# Interface mutations in a minibinder against a bacterial alkaline-shock protein

The starting design was a 64-residue minibinder that laid two helices and a short strand against a bacterial alkaline-shock protein. Every structure and binding effect described here was computed rather than measured.

Target sequence: MIQARDLGRIEVSRHVVATIAGHAAAGCYGVVAMAARGLRDGLAERLHRDKLHRGVEVEVREDGIAVSLYVIVEYGTRVSEVAHNLSNAVRYSVERTLGLPVVEVNVNVQGIHISGGSGS

Starting binder sequence: SSEELDEEFNRRIIEFLQHNGGIIINNEMLELFDEFDAASPERKKELMPIIMKKMEEIWEAYNQ

Predicted starting complex, target first:
């Protein structure tokens, strides 16, 4: 029977995963910032480096973990390429650091940063 | 050309993001992106509306 303290251990593990994933994602080319979770609010809030974990959602499954990333992307990059690079980088960093299989990565793009570019 | 279609695809993705305030790219969408990248120009033209419709469906399902 699952004890309340086992749920507490799950919460701690999720935070460690989110921290590792958040730092890996923030370092990817084309990622301007991690963003606060909240697609339904429609506003992207850029996270400071000490709060990058708040831009990551972690689900613990029987066969591994699923990670959802919330990011702001640089205008002028290809979103598909940024999404692939994010998925690969986060999977690599989490699996290498913790030895936990990552079975799913969801990339939630919440905004783009337009710096000096003009749309046609 | 294939490069022109890649640019149009990215433009449509950006327009989707700006209109809706977000995009959700899951494993299925990443696979579709791979298929698009490897496709001939004629196949890219077929895939583009299919992918954009799937993107809309995922977005709508999330917001229910």
């Amino acid at each position: 029977m699952i004890q309340a303290r086992d749920l507490g251990r799950i919460e701690v593990s999720r935070h460690v995963v989110a921290t590792i994933a958040g730092h890996a994602a923030a370092g990817c080319y084309g990622v301007v910032a991690m963003a606060a979770r909240g697609l339904r609010d429609g506003l992207a809030e850029r996270l400071h480096r000490d709060k990058l974990h708040r831009g990551v959602e972690v689900e613990v499954r029987e066969d591994g973990i699923a990670v959802s990333l919330y990011v702001i992307v640089e205008y002028g990059t290809r979103v598909s390429e940024v999404a692939h690079n994010l998925s690969n980088a986060v999977r690599y960093s989490v699996e290498r650091t913790l030895g936990l299989p990552v079975v799913e990565v969801n990339v939630n793009v919440q905004g783009i940063h337009i710096s000096g570019g003009s749309g046609s | 050309s294939s490069e022109e279609l890649d640019e149009e695809f990215n433009r449509r993705i950006i327009e989707f993001l700006q209109h809706n305030g977000g995009i959700i790219i899951n494993n299925e969408m990443l696979e579709l992106f791979d298929e698009f990248d490897a496709a001939s120009p004629e196949r890219k033209k077929e895939l583009m509306p299919i992918i954009m419709k799937k993107m809309e469906e995922i977005w709508e399902a999330y917001n229910q």

On the binder's first helix, Asp6 formed a salt bridge with target Arg78, and Asn10 hydrogen-bonded to the backbone of target Thr77 and Val79. Binder Ile13, Ile14 and Leu17 covered a nonpolar patch comprising target Val79, Val109, Gly111 and Ile112. In the binder's strand, Ile23 and Ile25 paired with the backbone of target Val109 and Val107. Its second helix placed Leu30, Phe33 and Asp34 against the target helix bearing Ser80, Ala83 and His84.

## The helical contacts and their margins

The predicted effect of mutating binder aspartate 6 to glutamate and phenylalanine 33 to tryptophan was strongly negative. Asp6 had paired with target Arg78 and Phe33 had rested on target Ser80, but the mutant could not be placed reliably. Either larger side chain may have fitted poorly, and the starting sequence remained the working design.

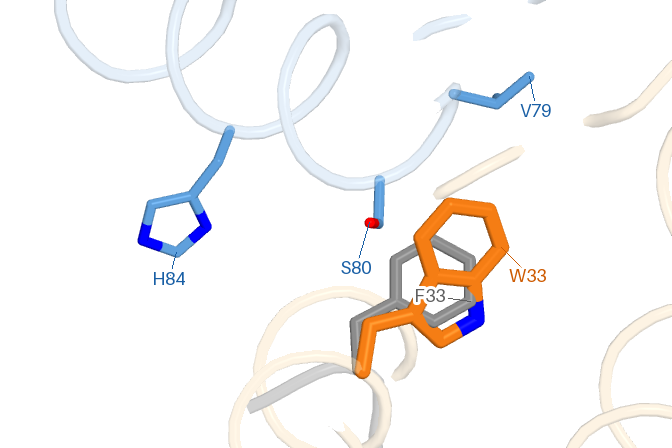
Phenylalanine 33 to tryptophan near target Val79, Ser80 and His84, with the old side chain gray, the new one orange and target residues blue. Dashes in these pictures mark polar contacts in a single prediction; the discussion ignores those that don't recur across predictions.

Following mutation of glutamate 7 to aspartate and isoleucine 23 to valine, the binder was predicted to bind more tightly. Glu7 had only grazed target Arg78, whereas the shorter Asp7 formed a salt bridge with it. Val23 kept the backbone pairing with target Val109 and also packed against it. Either gain could have contributed, and both mutations were carried forward.

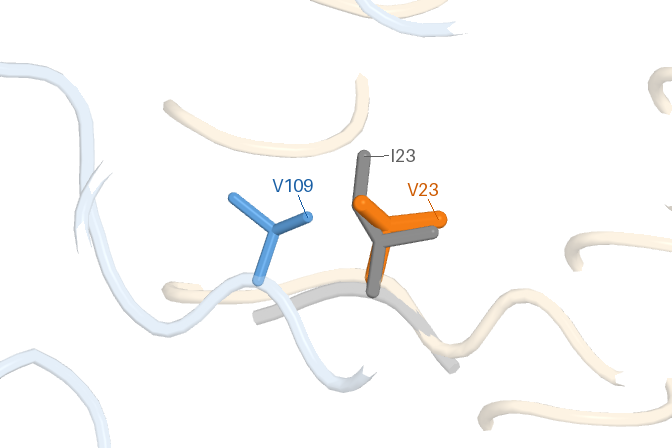
Isoleucine 23 to valine beside target Val109.

With histidine 19 changed to arginine and tyrosine 62 to alanine, the modelled binder gripped the target better. Position 19 made no lasting contact in either form, and Ala62 lost a marginal contact with target Tyr70. The contacts did not explain the gain, but both mutations joined the working design.

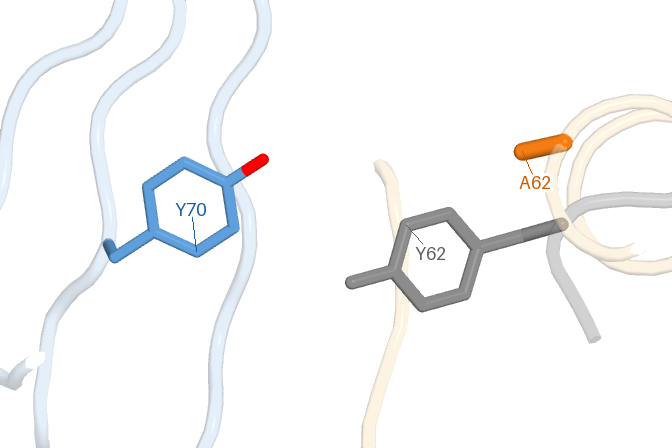
Tyrosine 62 to alanine near target Tyr70.

Carrying phenylalanine 9 to leucine and valine 23 to isoleucine, the binder was expected to attach about as firmly, and neither mutation was kept. Position 9 stayed off the interface, Ile23 retained both interactions with target Val109, and binder Ile14 gained contact with target Ile112. This tolerance suggested that the earlier gain owed more to Asp7 than to Val23.

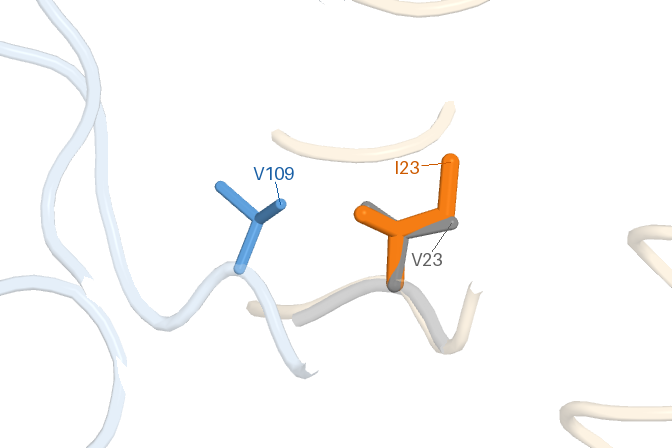
Valine 23 to isoleucine beside target Val109.

Once glutamate 3 and tryptophan 59 were both mutated to tyrosine, the computed interaction persisted essentially unaltered. Position 3 still only brushed target Arg78, and position 59 made no stable contact. Binder Asn27 lost a hydrogen bond to the backbone of target Val105 without evident net cost. The working design was unchanged.

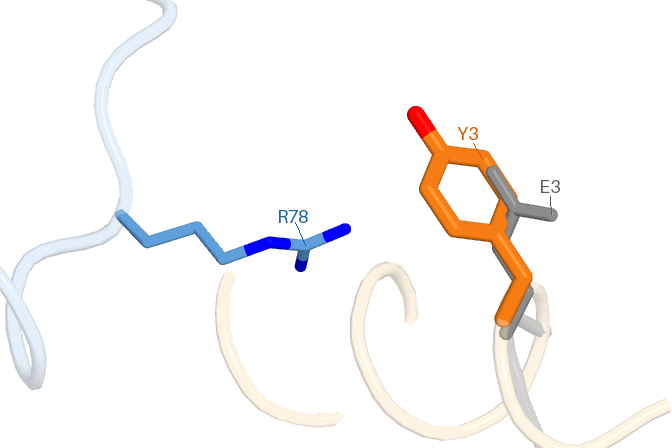
Glutamate 3 to tyrosine near target Arg78.

## The strand and the nonpolar patch

Mutating asparagine 10 to glutamine and isoleucine 25 to leucine had a strongly negative effect on predicted binding, and both were discarded. Gln10 preserved the hydrogen bonds to target Thr77 and Val79. Leu25 remained paired with target Val107, but packed against that residue instead of target Ala83. Leucine may have suited the strand less than the β-branched isoleucine, although the longer glutamine could also have been responsible.

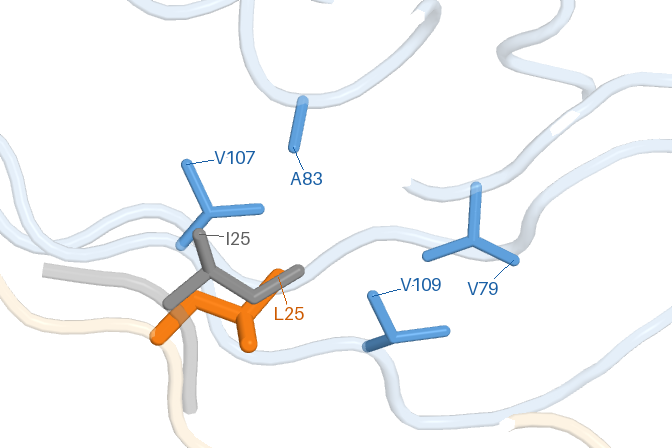
Isoleucine 25 to leucine among target Val79, Ala83, Val107 and Val109.

After mutation of glutamate 3 to alanine and isoleucine 13 to phenylalanine, the binder was predicted to bind far less tightly. Ala3 lost a glancing contact with target Arg78, while Phe13 reached target Val109 as well as Val79. Binder Ile14 gained contact with target Tyr75, but target Arg78 lost its salt bridge to binder Asp7 and its packing with binder Asn10. The bulky ring may have displaced the helix. Neither mutation was retained.

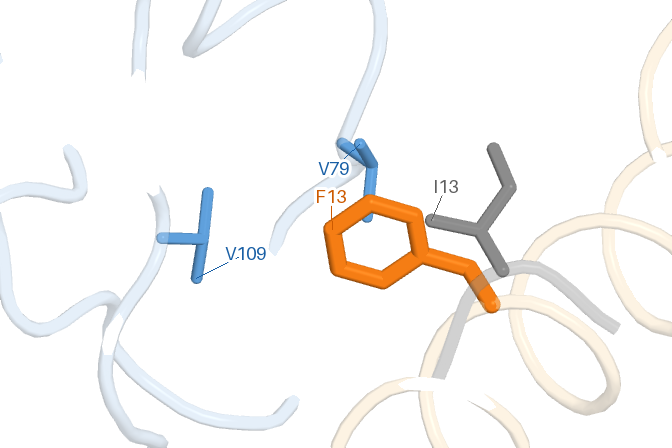
Isoleucine 13 to phenylalanine beside target Val79 and Val109.

With isoleucine 25 changed to asparagine and phenylalanine 33 to alanine, the binder's predicted grip was far worse, and the mutant was set aside. No dependable bound arrangement emerged. The original residues had covered target Ala83 and Ser80, so loss of nonpolar surface against that helix was a plausible cause.

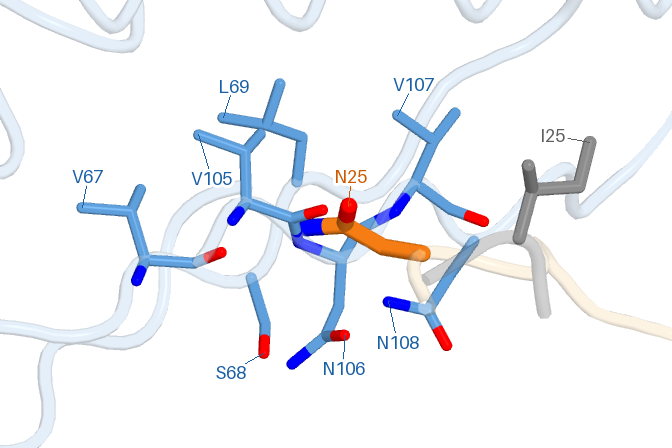
Isoleucine 25 to asparagine, superimposed on the working design's pose, near target Val67 to Leu69 and Val105 to Asn108.

Carrying leucine 17 to valine and valine 23 to methionine, the modelled binder attached with roughly equal firmness. The smaller Val17 still reached target Val109, Gly111 and Ile112, while Met23 kept only the backbone pairing with target Val109. New contacts from binder Ile14 to target Tyr75 and Ile112 may have offset this and the lost bond from binder Asn27 to target Val105. The working design stood.

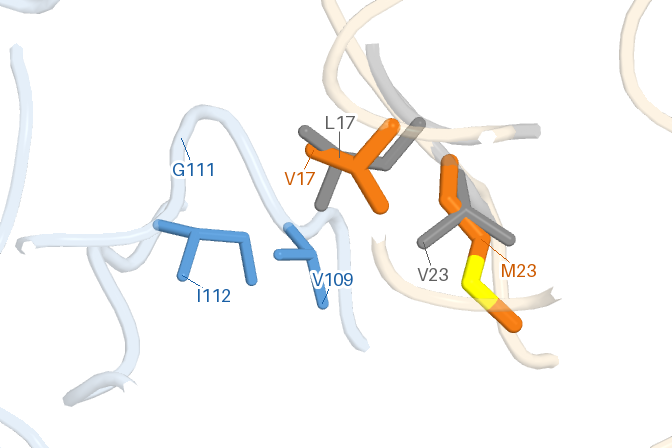
Leucine 17 to valine and valine 23 to methionine near target Val109, Gly111 and Ile112.

## The second helix and the adjoining strand

Once valine 23 to isoleucine and phenylalanine 33 to leucine were introduced, the computed interaction weakened sharply. Ile23 kept its backbone pairing but lost packing with target Val109. Leu33 still met target Ser80, yet binder Leu30 exchanged its contacts with target His84 for packing against target Ser87. Since Ile23 had been tolerated before, losing the aromatic ring seemed the likelier cause. Both mutations were dropped.

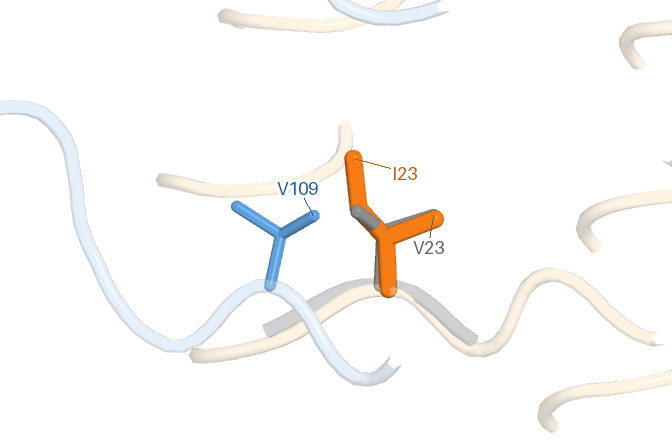
Valine 23 to isoleucine next to target Val109.

The predicted effect of valine 23 to tyrosine with isoleucine 24 to methionine was strongly negative, and neither was adopted. Ile24 had only skimmed the target strand, whereas Met24 lay against target Asn106 and Asn108, and binder Ile25 gained packing with target Val107. However, Tyr23 retained only backbone pairing with target Val109, and binder Leu30 lost hold of target His84. Added bulk on the strand may have unseated the second helix.

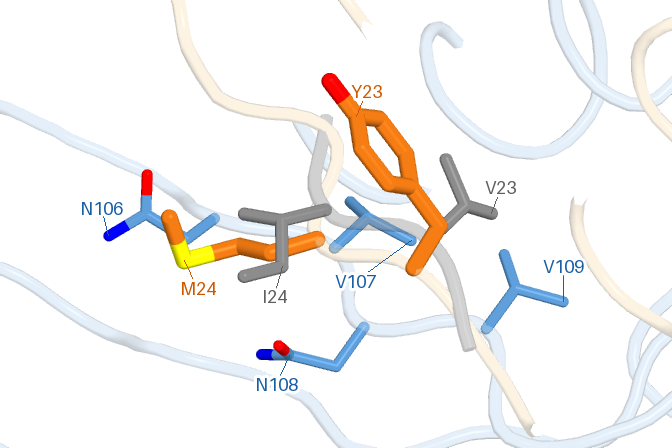
Valine 23 to tyrosine and isoleucine 24 to methionine along target Asn106 to Val109.

Following mutation of both asparagine 27 and phenylalanine 33 to leucine, the binder was expected to bind much less tightly. Leu27 still touched target Glu104 but lacked the amide that had bonded to the backbone of target Val103 and Val105. Leu33 stayed on target Ser80, although binder Leu30 again lost its bond to target His84, and binder Val23 its packing with target Val109. Either mutation could have contributed, and neither was kept.

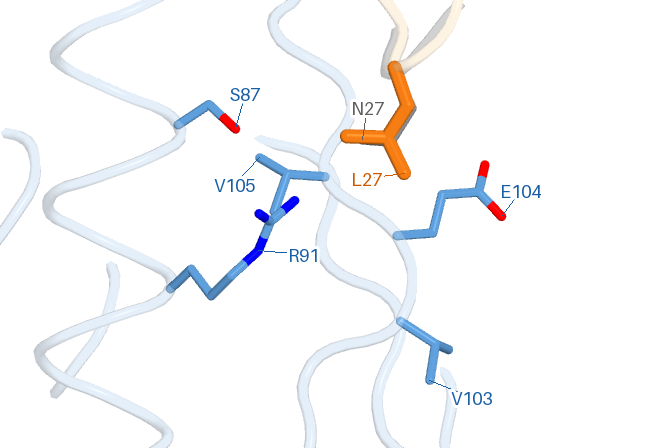
Asparagine 27 to leucine near target Ser87, Arg91 and Val103 to Val105.

## The polar contacts and their neighbours

With asparagine 10 changed to isoleucine and asparagine 26 to glycine, the modelled binder gripped far worse, and the mutant was discarded. Its position on the target was uncertain. Isoleucine could not supply the side-chain hydrogen bonds to target Thr77 and Val79, while glycine may have loosened a loop that had lightly touched target Glu104 to Asn106.

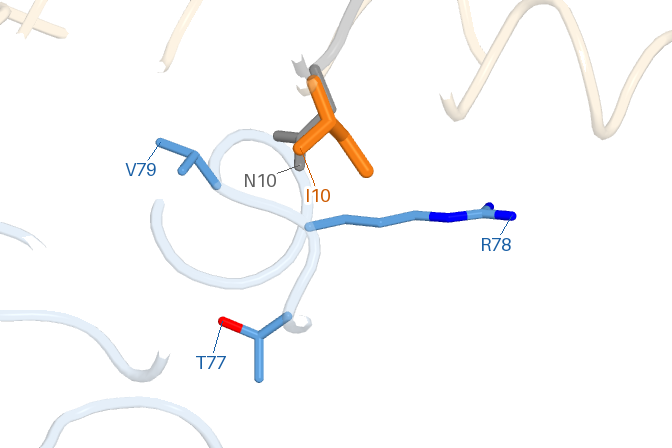
Asparagine 10 to isoleucine near target Thr77, Arg78 and Val79.

Carrying leucine 17 to isoleucine and asparagine 27 to aspartate, the binder was predicted to attach more firmly. Asp27 traded its contacts with target Val103, Glu104 and Val105 for a salt bridge with target Arg91. Ile17 covered the same patch as leucine, and binder Ile14 gained packing with target Tyr75 and Ile112. Charge pairing and closer packing may both have helped, and both mutations entered the working design.

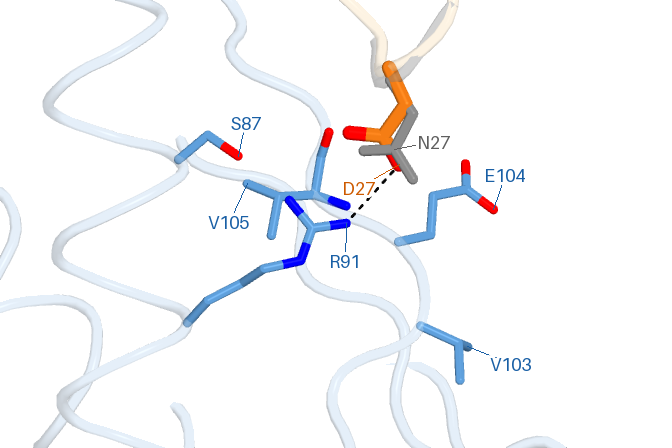
Asparagine 27 to aspartate near target Ser87, Arg91 and Val103 to Val105.

Once isoleucine 13 to leucine and asparagine 26 to aspartate were introduced, the computed interaction weakened. Leu13 still lay on target Val79, and Asp26 remained marginal to target Val105 and Asn106, so the contacts offered no explanation. Neither mutation was carried forward.

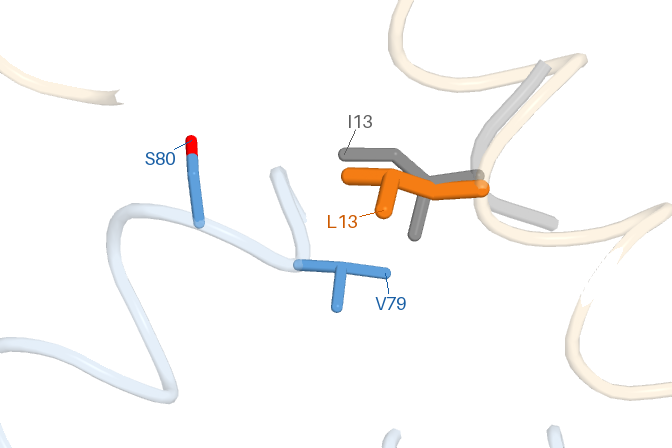
Isoleucine 13 to leucine beside target Val79 and Ser80.

The predicted effect of asparagine 20 to methionine with tryptophan 59 to tyrosine was about neutral, and neither was retained. Position 20 grazed target Arg40 in both forms, and Tyr59 gained a similarly faint contact, probably too slight to matter.

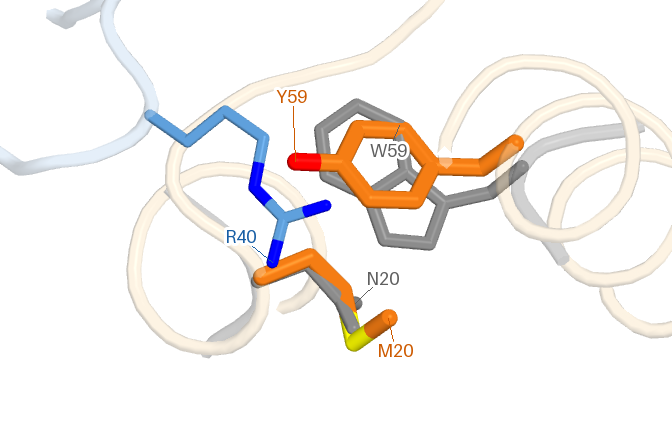
Asparagine 20 to methionine and tryptophan 59 to tyrosine near target Arg40.

## The interface as a whole

The best design carried Asp7, Ile17, Arg19, Val23, Asp27 and Ala62. Its interface was modelled with confidence, and it was predicted to bind far better than the starting design.

Final binder sequence: SSEELDDEFNRRIIEFIQRNGGVIINDEMLELFDEFDAASPERKKELMPIIMKKMEEIWEAANQ

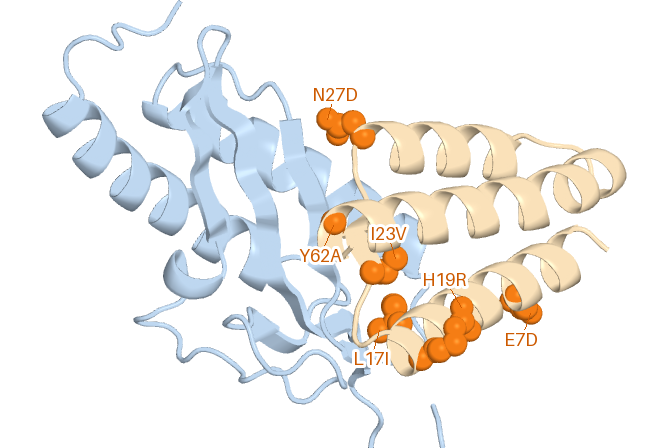
The final complex, with the target pale blue, the binder pale orange and side chains that differ from the start as orange spheres.

The predictions favored acidic side chains facing the target's arginines: binder Asp6 and Asp7 at target Arg78, and binder Asp27 at target Arg91. They also favored a short amide at binder position 10 to bond with the target backbone, and branched aliphatic residues over the nonpolar patch, with isoleucine at 13 and 14 and some latitude at 17. The preferred binder strand paired with target Val107 and Val109 through Ile25 and a moderately sized nonpolar residue at 23, while binder Leu30, Phe33 and Asp34 held the target helix.

The predictions argued against aromatic bulk at binder positions 13 and 23, and against replacing Asn10, Ile25 or Phe33, even conservatively. Because every mutant carried two changes, these preferences remained inferences about the individual positions.